# Designing a minibinder against a bacterial glycosyl transferase

This site poses a problem of mixed chemistry: its helices present aromatic and aliphatic side chains alongside lysines, an arginine and other polar groups. A binder has to cover the greasy surface while leaving the polar groups with partners or access to water. The target is a bacterial glycosyl transferase family 1 domain-containing protein, and the binder has 85 residues.

Target sequence: MGKEIIIVTISLGNDGAERILTELARQWHHDGHEITVIQTSPNRYGTEYALPEGIEQIQIHTTSSNKILRFLQEIKALIGILKQRPNATCLSFLSASSFILAISSWFVKNRMVFSERNNPRKVPVGKHQQILRNFAFRFADAIVFQTEDAKSYFSNSIQRRGHIIPNPINGNLPEPYEGEREKIIVTACRLHPQKNLPMMINAFSMLADEFKEYKLVIYGQGVLEDELRQQIANLGLADRVLLPGFATNILEQERPCTMFVSSSDFEGISNSMLEAMGMGLPVVVTDCPVGGARMVIQDGVNGLLVPVGDTKTMYEKMKSILASPELAKRISVEAIKVRDTFPLSKIAKRWIDIL

Starting binder: MSNFIAKSRLKDDAKNAMIVLAEIDGEVEAVEYLDGDFDNAEEIAKELLKKYIEEYPETEFFIIFLDEDGRAFVATKDGVEKLDF

The predicted pose of the binder on its target:
């Protein structure tokens, strides 16, 4: 017998967490569960979604010019919907809509499940968002974390209600590349200090004279672009390290490359890493908090781990891939197996056990 | 009986919740969260609200209170109103 699940969110499809939630909703629907998506703030965001027609979508509309009254209208509307569906489990990935759901939960009997999707030791920075998180978790029947490290940040009461469920791999991931790989080391991310791209560029600079045919390609946009271009210029690598900007077909751009790299100081479980592995790219990634990479990668087997901030080790691990096609192939073969370990169908079922 | 109902929605020993809310940059934001036992919760909410309004007179504040007996109210500068959703 299928479960009844009500997802409460601001929007679907604006960021990585919302993409995962959308994919889970599709899979639960396919598996025979009844799914309803409730958007609490539709006036602020677009509402275009690629959801099956069998998934009900409800947008909460408000009419008052007073912001306080609109907030209370949202709560009242949500309570009205939930009271008509008393057997449904409510799910929210932490956001402003989680706050509305937490208050609403006082007035209804529905089971409440919340999920932390970031590194709680680093985000949210704002005091108001931290208060929101603490408040929402006090109402949760269950809380889902991506890693044990993320869960361990919270109090014992929260940990006892906590469950570890990692992100699924993209269900529409292109098949591994079959041809001769391009001599490109690739990444795609926001150009933000969290990603520690200066370290990645420095590690590549140590390779550059020995591996003259290789380029480092960093897709993305962000606040560090000018700083990174200056670093590249100072190293004399303008022909070798490219910042082409945002790419709408990023998976296809990455697919034929030699290697994926990530130098982040912290991450949840990186979707980019999982996608690269599933496409058969050897990965060289930092073993950063919240421990997402080490949950997936066995160093030297299906990928290579680098200590955070360790430029020399990143260089050495990158070099080992470039210098040994045999090692690269062995890692590629093992990396592809993430398709079997993290399939959407398996992860979605683990959620159902909690919901 | 389905047994989905706790005597309180809060999952710790706390039975009551009082949360101070503000409009900041076009959004409703949580400013302070208190739980525990509240003798004269309406009076406490009025006093707490007055404190915030006096310190930040250009900011719009309100308080939502939720108690273990299923009572709820909102307190604004204009008074206290029962919430019975």
């Amino acid at each position: 017998m299928g479960k009844e699940i009500i997802i409460v969110t601001i929007s679907l499809g604006n960021d990585g967490a919302e993409r995962i939630l959308t994919e889970l909703a599709r899979q639960w629907h396919h598996d025979g569960h009844e799914i309803t998506v409730i958007q609490t703030s539709p006036n602020r965001y677009g509402t275009e979604y690629a959801l099956p027609e069998g998934i009900e979508q409800i947008q909460i509309h408000t009419t008052s010019s007073n912001k306080i009254l609109r907030f209370l209208q949202e709560i009242k509307a949500l309570i009205g919907i939930l009271k008509q569906r008393p057997n449904a489990t409510c799910l929210s990935f932490l956001s402003a809509s989680s706050f509305i759901l937490a208050i609403s939960s006082w007035f209804v009997k529905n089971r409440m499940v919340f999920s932390e999707r970031n590194n709680p030791r680093k985000v949210p920075v704002g005091k108001h968002q931290q208060i929101l998180r603490n408040f929402a978790f006090r109402f949760a029947d269950a809380i889902v974390f991506q890693t044990e490290d993320a869960k361990s940040y919270f109090s014992n009461s929260i940990q006892r209600r906590g469950h570890i469920i990692p992100n699924p791999i993209n269900g529409n991931l292109p098949e591994p590349y079959e041809g001769e790989r391009e001599k490109i080391i690739v990444t795609a991310c926001r150009l933000h200090p969290q990603k520690n791209l200066p370290m990645m560029i420095n590690a590549f600079s140590m390779l550059a004279d020995e591996f003259k045919e290789y380029k480092l390609v960093i897709y993305g946009q962000g606040v560090l672009e000018d700083e990174l271009r200056q670093q590249i210029a100072n190293l004399g690598l303008a022909d070798r390290v490219l910042l082409p900007g945002f790419a709408t077909n990023i998976l296809e751009q990455e697919r034929p490359c030699t290697m994926f790299v990530s130098s982040s100081d912290f991450e949840g479980i990186s979707n980019s890493m999982l996608e690269a592995m599933g496409m058969g790219l050897p990965v060289v990634v930092t073993d950063c908090p919240v421990g997402g990479a080490r949950m997936v990668i066995q160093d030297g087997v299906n990928g290579l781990l680098v200590p955070v901030g360790d430029t020399k080790t990143m260089y050495e691990k990158m070099k080992s891939i470039l210098a040994s096609p045999e090692l690269a192939k062995r890692i590629s073969v093992e990396a592809i197996k993430v398709r079997d370990t993290f399939p959407l169908s398996k992860i979605a079922k683990r959620w159902i056990d909690i919901l | 009986m389905s047994n989905f109902i706790a005597k309180s929605r809060l999952k710790d020993d706390a039975k009551n919740a009082m949360i101070v809310l503000a409009e900041i940059d076009g959004e409703v934001e949580a400013v302070e969260y208190l739980d525990g036992d509240f003798d004269n919760a309406e009076e406490i909410a009025k006093e707490l609200l007055k404190k915030y309004i006096e310190e930040y007179p250009e900011t719009e504040f309100f308080i939502i209170f939720l108690d273990e007996d299923g009572r709820a109210f909102v307190a604004t500068k204009d008074g206290v109103e029962k919430l019975d959703f």

All structures and binding effects here are computed predictions, not experimental findings. Each round makes one or more swaps in the binder and is compared with the baseline, the best design up to that point.

## 1. What do R9T, E27W and A72W do together?

They are predicted to impair binding, so the starting design remains the baseline. In the binder's first helix, R9 hydrogen-bonds to the backbone of target S105 and N110 and lies against W106 and F139. The shorter threonine only grazes F139.

On strand 4, W72 adds target W106 to the F107 contact that alanine makes, while binder position 27 finds no lasting partner either way. Losing arginine's reach may outweigh the added aromatic contact, but the binder also shifts, and no swap can be singled out.

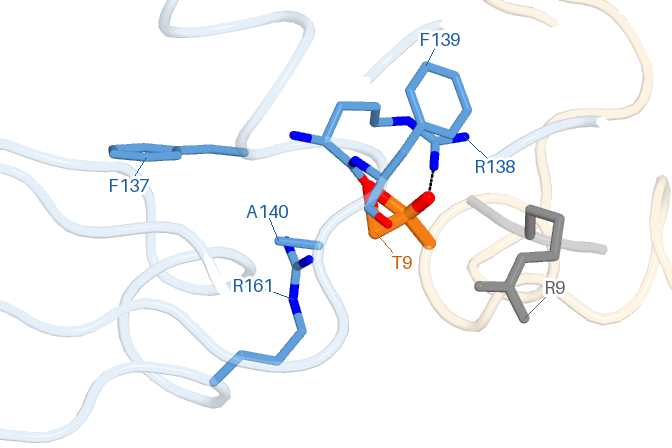
R9T near target R138, F139 and R161, with the old binder overlaid on the new pose, the old side chain gray, the new one orange and target residues blue. These views use one predicted model apiece and draw its polar contacts as dashes; the text follows the consensus of the predictions, so the two can differ.

## 2. How does A30R fare?

This swap is predicted to impair binding severely and is dropped. A30, on strand 2, sits against target I131 and hydrogen-bonds through its backbone to H128. With arginine, the binder cannot be placed reliably, so its new contacts are unknown. A long, charged side chain probably does not fit where the strand runs so close to the target.

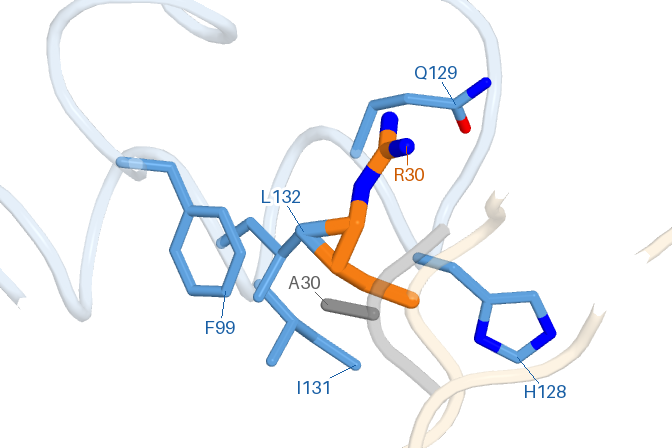
A30R amid target F99, H128, Q129, I131 and L132.

## 3. What follows from D12T?

D12T is predicted to improve binding and joins the baseline. In a binder loop, D12 forms a salt bridge with target R138 and a hydrogen bond with S157, whereas T12 has no persistent contact.

Elsewhere, binder A17, A30 and Y33 gain contacts with target W106, F99 and F139, respectively. Binder R9 and L10 leave target W106, and binder K11 loses its backbone hydrogen bond to target R138. The local contacts do not explain the gain, which may come from how the rest of the binder settles.

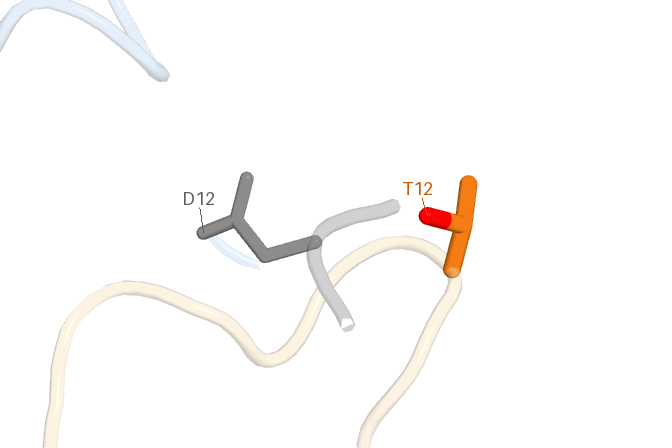
D12T with the old binder overlaid on the new pose and no target residue near enough to draw.

## 4. What happens with Y33E, F62Y and L66S?

The trio is predicted to impair binding and is not kept. On strand 2, Y33 rests against target F135, R138 and F139; glutamate touches I131 and F135 and forms a salt bridge with R138. On strand 3, F62Y keeps target I68 but loses F71, and L66S gives up W106. Reduced hydrophobic coverage is a plausible cause, though the separate effects are unresolved.

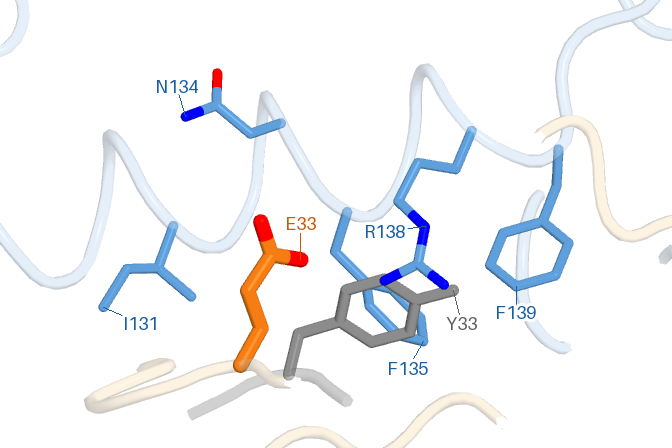
Y33E beside target I131, N134, F135, R138 and F139.

## 5. How do V31I, L83Y and F85M compare with the baseline?

Together they are predicted to impair binding, and the baseline stands. Two marginal positions make firmer contact: I31 on strand 2 meets target H128, and Y83 in the binder's tail meets target L72.

However, the terminal F85 nestles among target I75, K76, I79 and F107, with a backbone hydrogen bond to K83. Methionine retains only I79 and F107. Losing the broad ring may cost more than the other swaps recover.

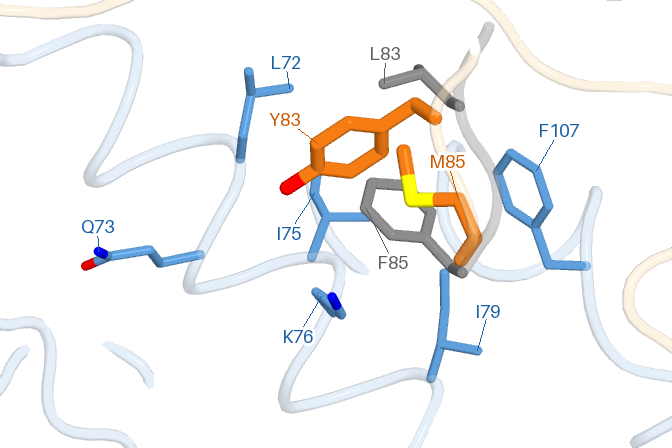
F85M and L83Y near target L72, I75, K76, I79 and F107.

## 6. What does I64L do?

Predicted binding is essentially unchanged, so the baseline keeps isoleucine. On strand 3, I64 touches target I103 and W106, while leucine touches only I103. Binder L66 gains target F107, and binder Y33 loses target F139. The two isomers are similarly greasy, and these small exchanges seem to cancel.

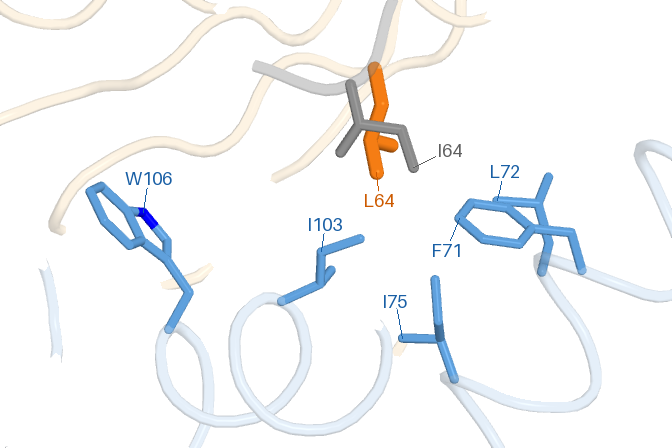
I64L among target F71, L72, I75, I103 and W106.

## 7. What comes of E23V, V28P and F85N?

These swaps are predicted to impair binding and are set aside. On strand 1, E23V keeps target K67 and adds I68; on strand 2, V28P keeps target F71. F85N abandons most of the ring's contacts and merely brushes target K76.

A small amide is probably a poor match for that hydrophobic patch. Proline may also disturb the strand by removing a backbone hydrogen-bond donor, so F85N need not be the sole cause.

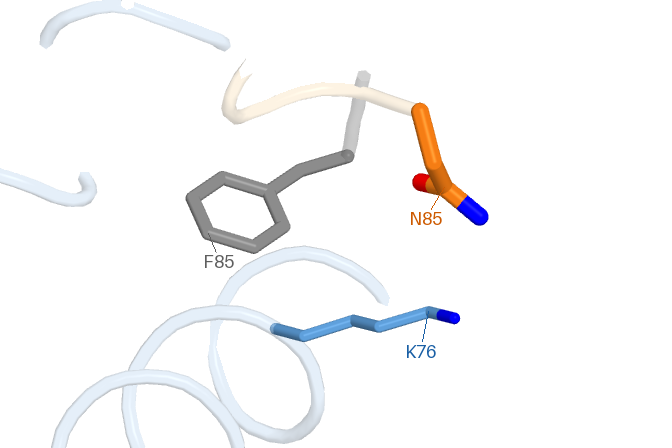
F85N beside target K76, with the old binder overlaid on the new pose.

## 8. How do K11F, G26N and E29L fare?

The set is predicted to impair binding greatly, and the baseline is retained. Beforehand, binder loop residue K11 forms a salt bridge with target D141 and touches R138, F139 and R161. Binder E29, on strand 2, leans on target H128, while the loop residue G26 has no stable partner.

The variant has no dependable bound arrangement to inspect. Removing the salt bridge or restricting a flexible glycine loop could matter, but both explanations are conjecture.

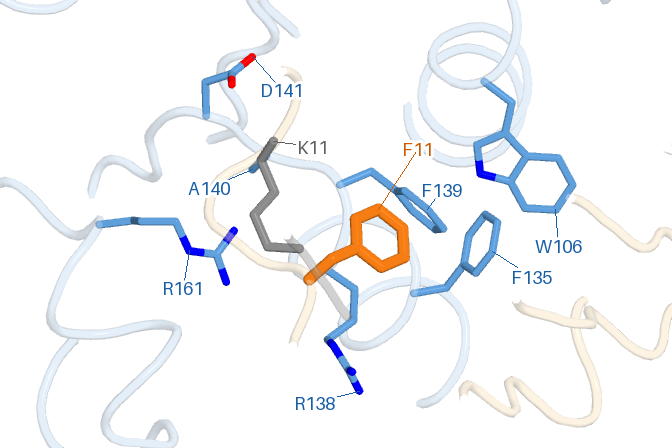
K11F near target R138, F139, D141 and R161, with the variant overlaid on the earlier pose.

## 9. What is the effect of F85Y?

Binding is predicted to stay about level, and F85 remains. At the binder's end, tyrosine preserves the contacts with target I75, K76, I79 and F107 and the backbone hydrogen bond to K83. Other contacts come and go without a net benefit. Alongside rounds 5 and 7, this suggests that the patch suits an aromatic ring and gains little from a hydroxyl.

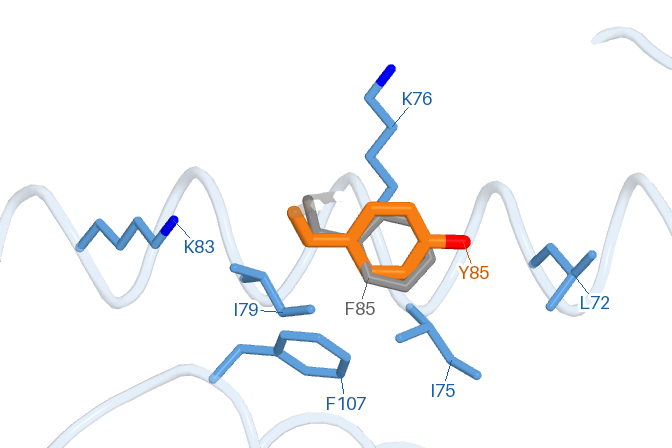
F85Y among target I75, K76, I79, K83 and F107.

## 10. What do K15R, E29Q and I64L do together?

They are predicted to improve binding greatly, and all three enter the baseline. Binder loop residue K15 has no lasting contact, but R15 hydrogen-bonds to target S105, makes a backbone hydrogen bond to W106, and lies against W106 and F139. Arginine's flat guanidinium group is well suited to both hydrogen bonding and aromatic neighbors.

Binder Q29 keeps target H128 and adds a hydrogen bond to Q129. I64L again retains target I103 and loses W106. The binder shifts, bringing its A17, I19 and Y33 against target F135, I103 and N134, respectively, while its K11 loses the salt bridge to target D141.

Because I64L alone is neutral in round 6, the other swaps are likelier contributors, but neither is tested alone.

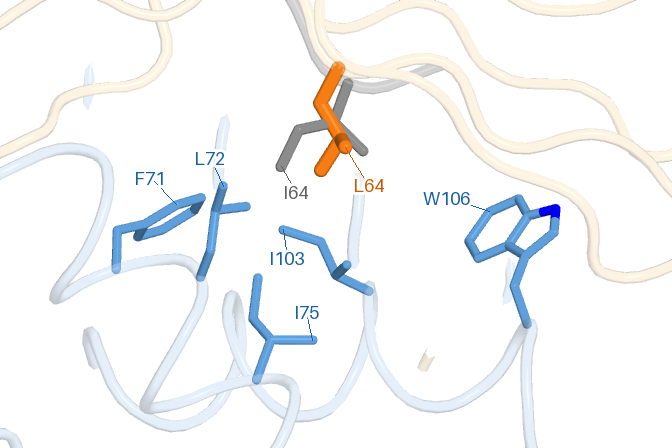
I64L with target F71, L72, I75, I103 and W106 around it.

## 11. What happens with T12D?

Restoring aspartate is predicted to impair binding sharply, so T12 stays. Neither residue holds a contact with the target in this setting. Yet binder R15 loses its backbone hydrogen bond to target W106 and its contact with F139, while binder D67 gains a backbone bond to W106. As in round 3, position 12 appears to act indirectly, perhaps through the shape of the loop.

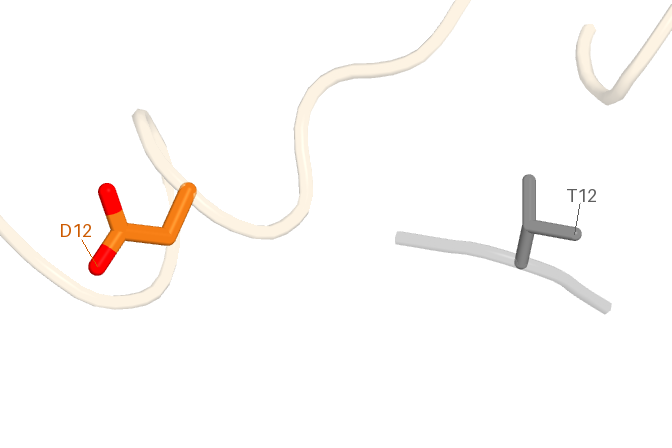
T12D with the old binder overlaid on the new pose and no target residue within drawing range.

## 12. How does I19A compare with the baseline?

I19A is predicted to impair binding severely and is discarded. From strand 1, I19 spans target F99, I103 and F135; alanine reaches only F135. The binder moves, and its R15 suffers the same losses as in round 11. Isoleucine's branched bulk probably fills a hydrophobic space that a methyl group cannot.

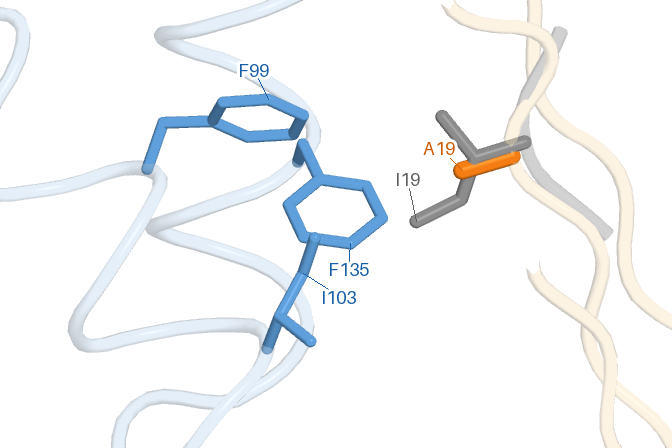
I19A facing target F99, I103 and F135.

## 13. What follows from Y33S?

Serine is predicted to impair binding by a wide margin, leaving the baseline unchanged. Binder Y33 lies along target N134 and F135, whereas serine only skims I131, F135 and R138. The pose changes, and binder R15 again loses those contacts. A small polar residue apparently cannot replace the ring's broad surface.

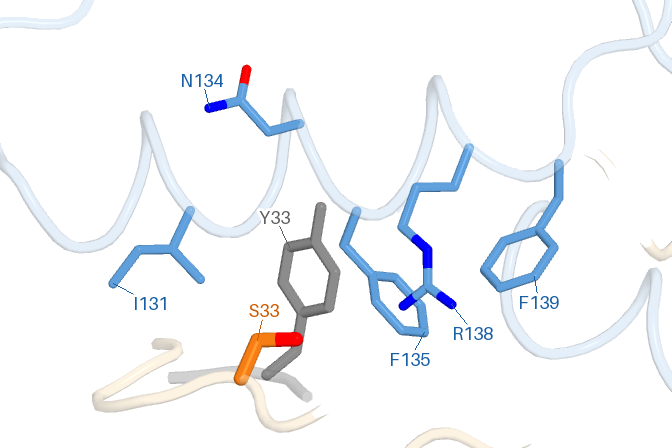
Y33S beside target I131, N134, F135, R138 and F139.

## 14. What does Y33E do on its own?

It is predicted to impair binding greatly, so tyrosine is retained. Glutamate keeps target F135, loses N134 and forms a salt bridge with R138. The binder shifts, its A17 leaves target W106, and its R15 loses the same contacts once more. Taken with Y33S, this suggests that the ring helps seat the binder in a way that a new charge pair does not.

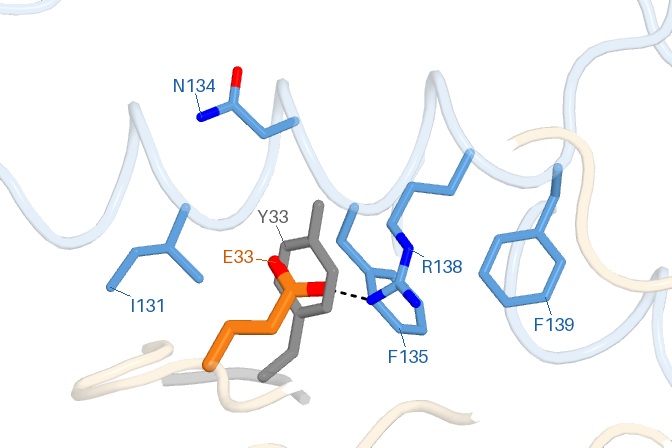
Y33E near target I131, N134, F135, R138 and F139.

## What this target wants from a binder

The best design comes from round 10 and carries D12T, K15R, E29Q and I64L. It is predicted to bind far better than the start, and its interface is modelled with confidence.

Final binder: MSNFIAKSRLKTDARNAMIVLAEIDGEVQAVEYLDGDFDNAEEIAKELLKKYIEEYPETEFFILFLDEDGRAFVATKDGVEKLDF

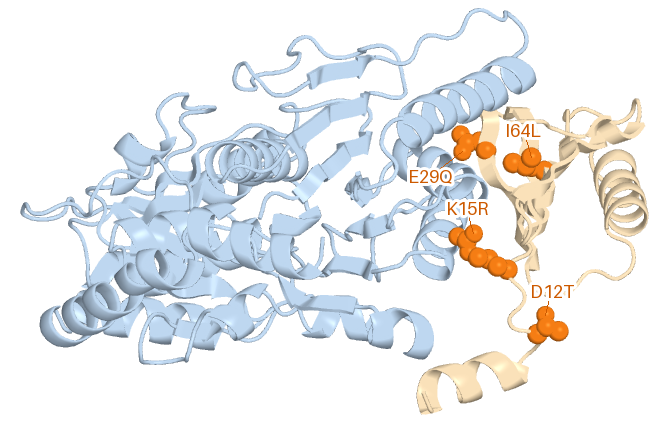
The final complex, with the target pale blue, the binder pale orange and side chains that differ from the start as orange spheres.

The predictions favor a hydrophobic sheet face laid across the target's helices. Single swaps give the clearest support for a bulky aliphatic residue at binder position 19, facing target F99, I103 and F135, an aromatic ring at 33, and a small residue at 30. Binder A17, L21, F62, L64 and L66 extend that face, and either phenylalanine or tyrosine at 85 covers the patch around target I79 and F107.

Around this core, they favor threonine over aspartate at binder position 12, despite its lack of direct contact. They also favor, as part of one combination, binder R15 beside target S105 and W106 and binder Q29 beside target Q129.

The swaps to avoid are those that shrink position 19, put a long charged residue at 30 or remove the ring at 33. With less certainty, small polar residues at 66 and 85 are also disfavored. A salt bridge alone does not ensure better predicted binding here, particularly when it comes at the cost of an aromatic ring.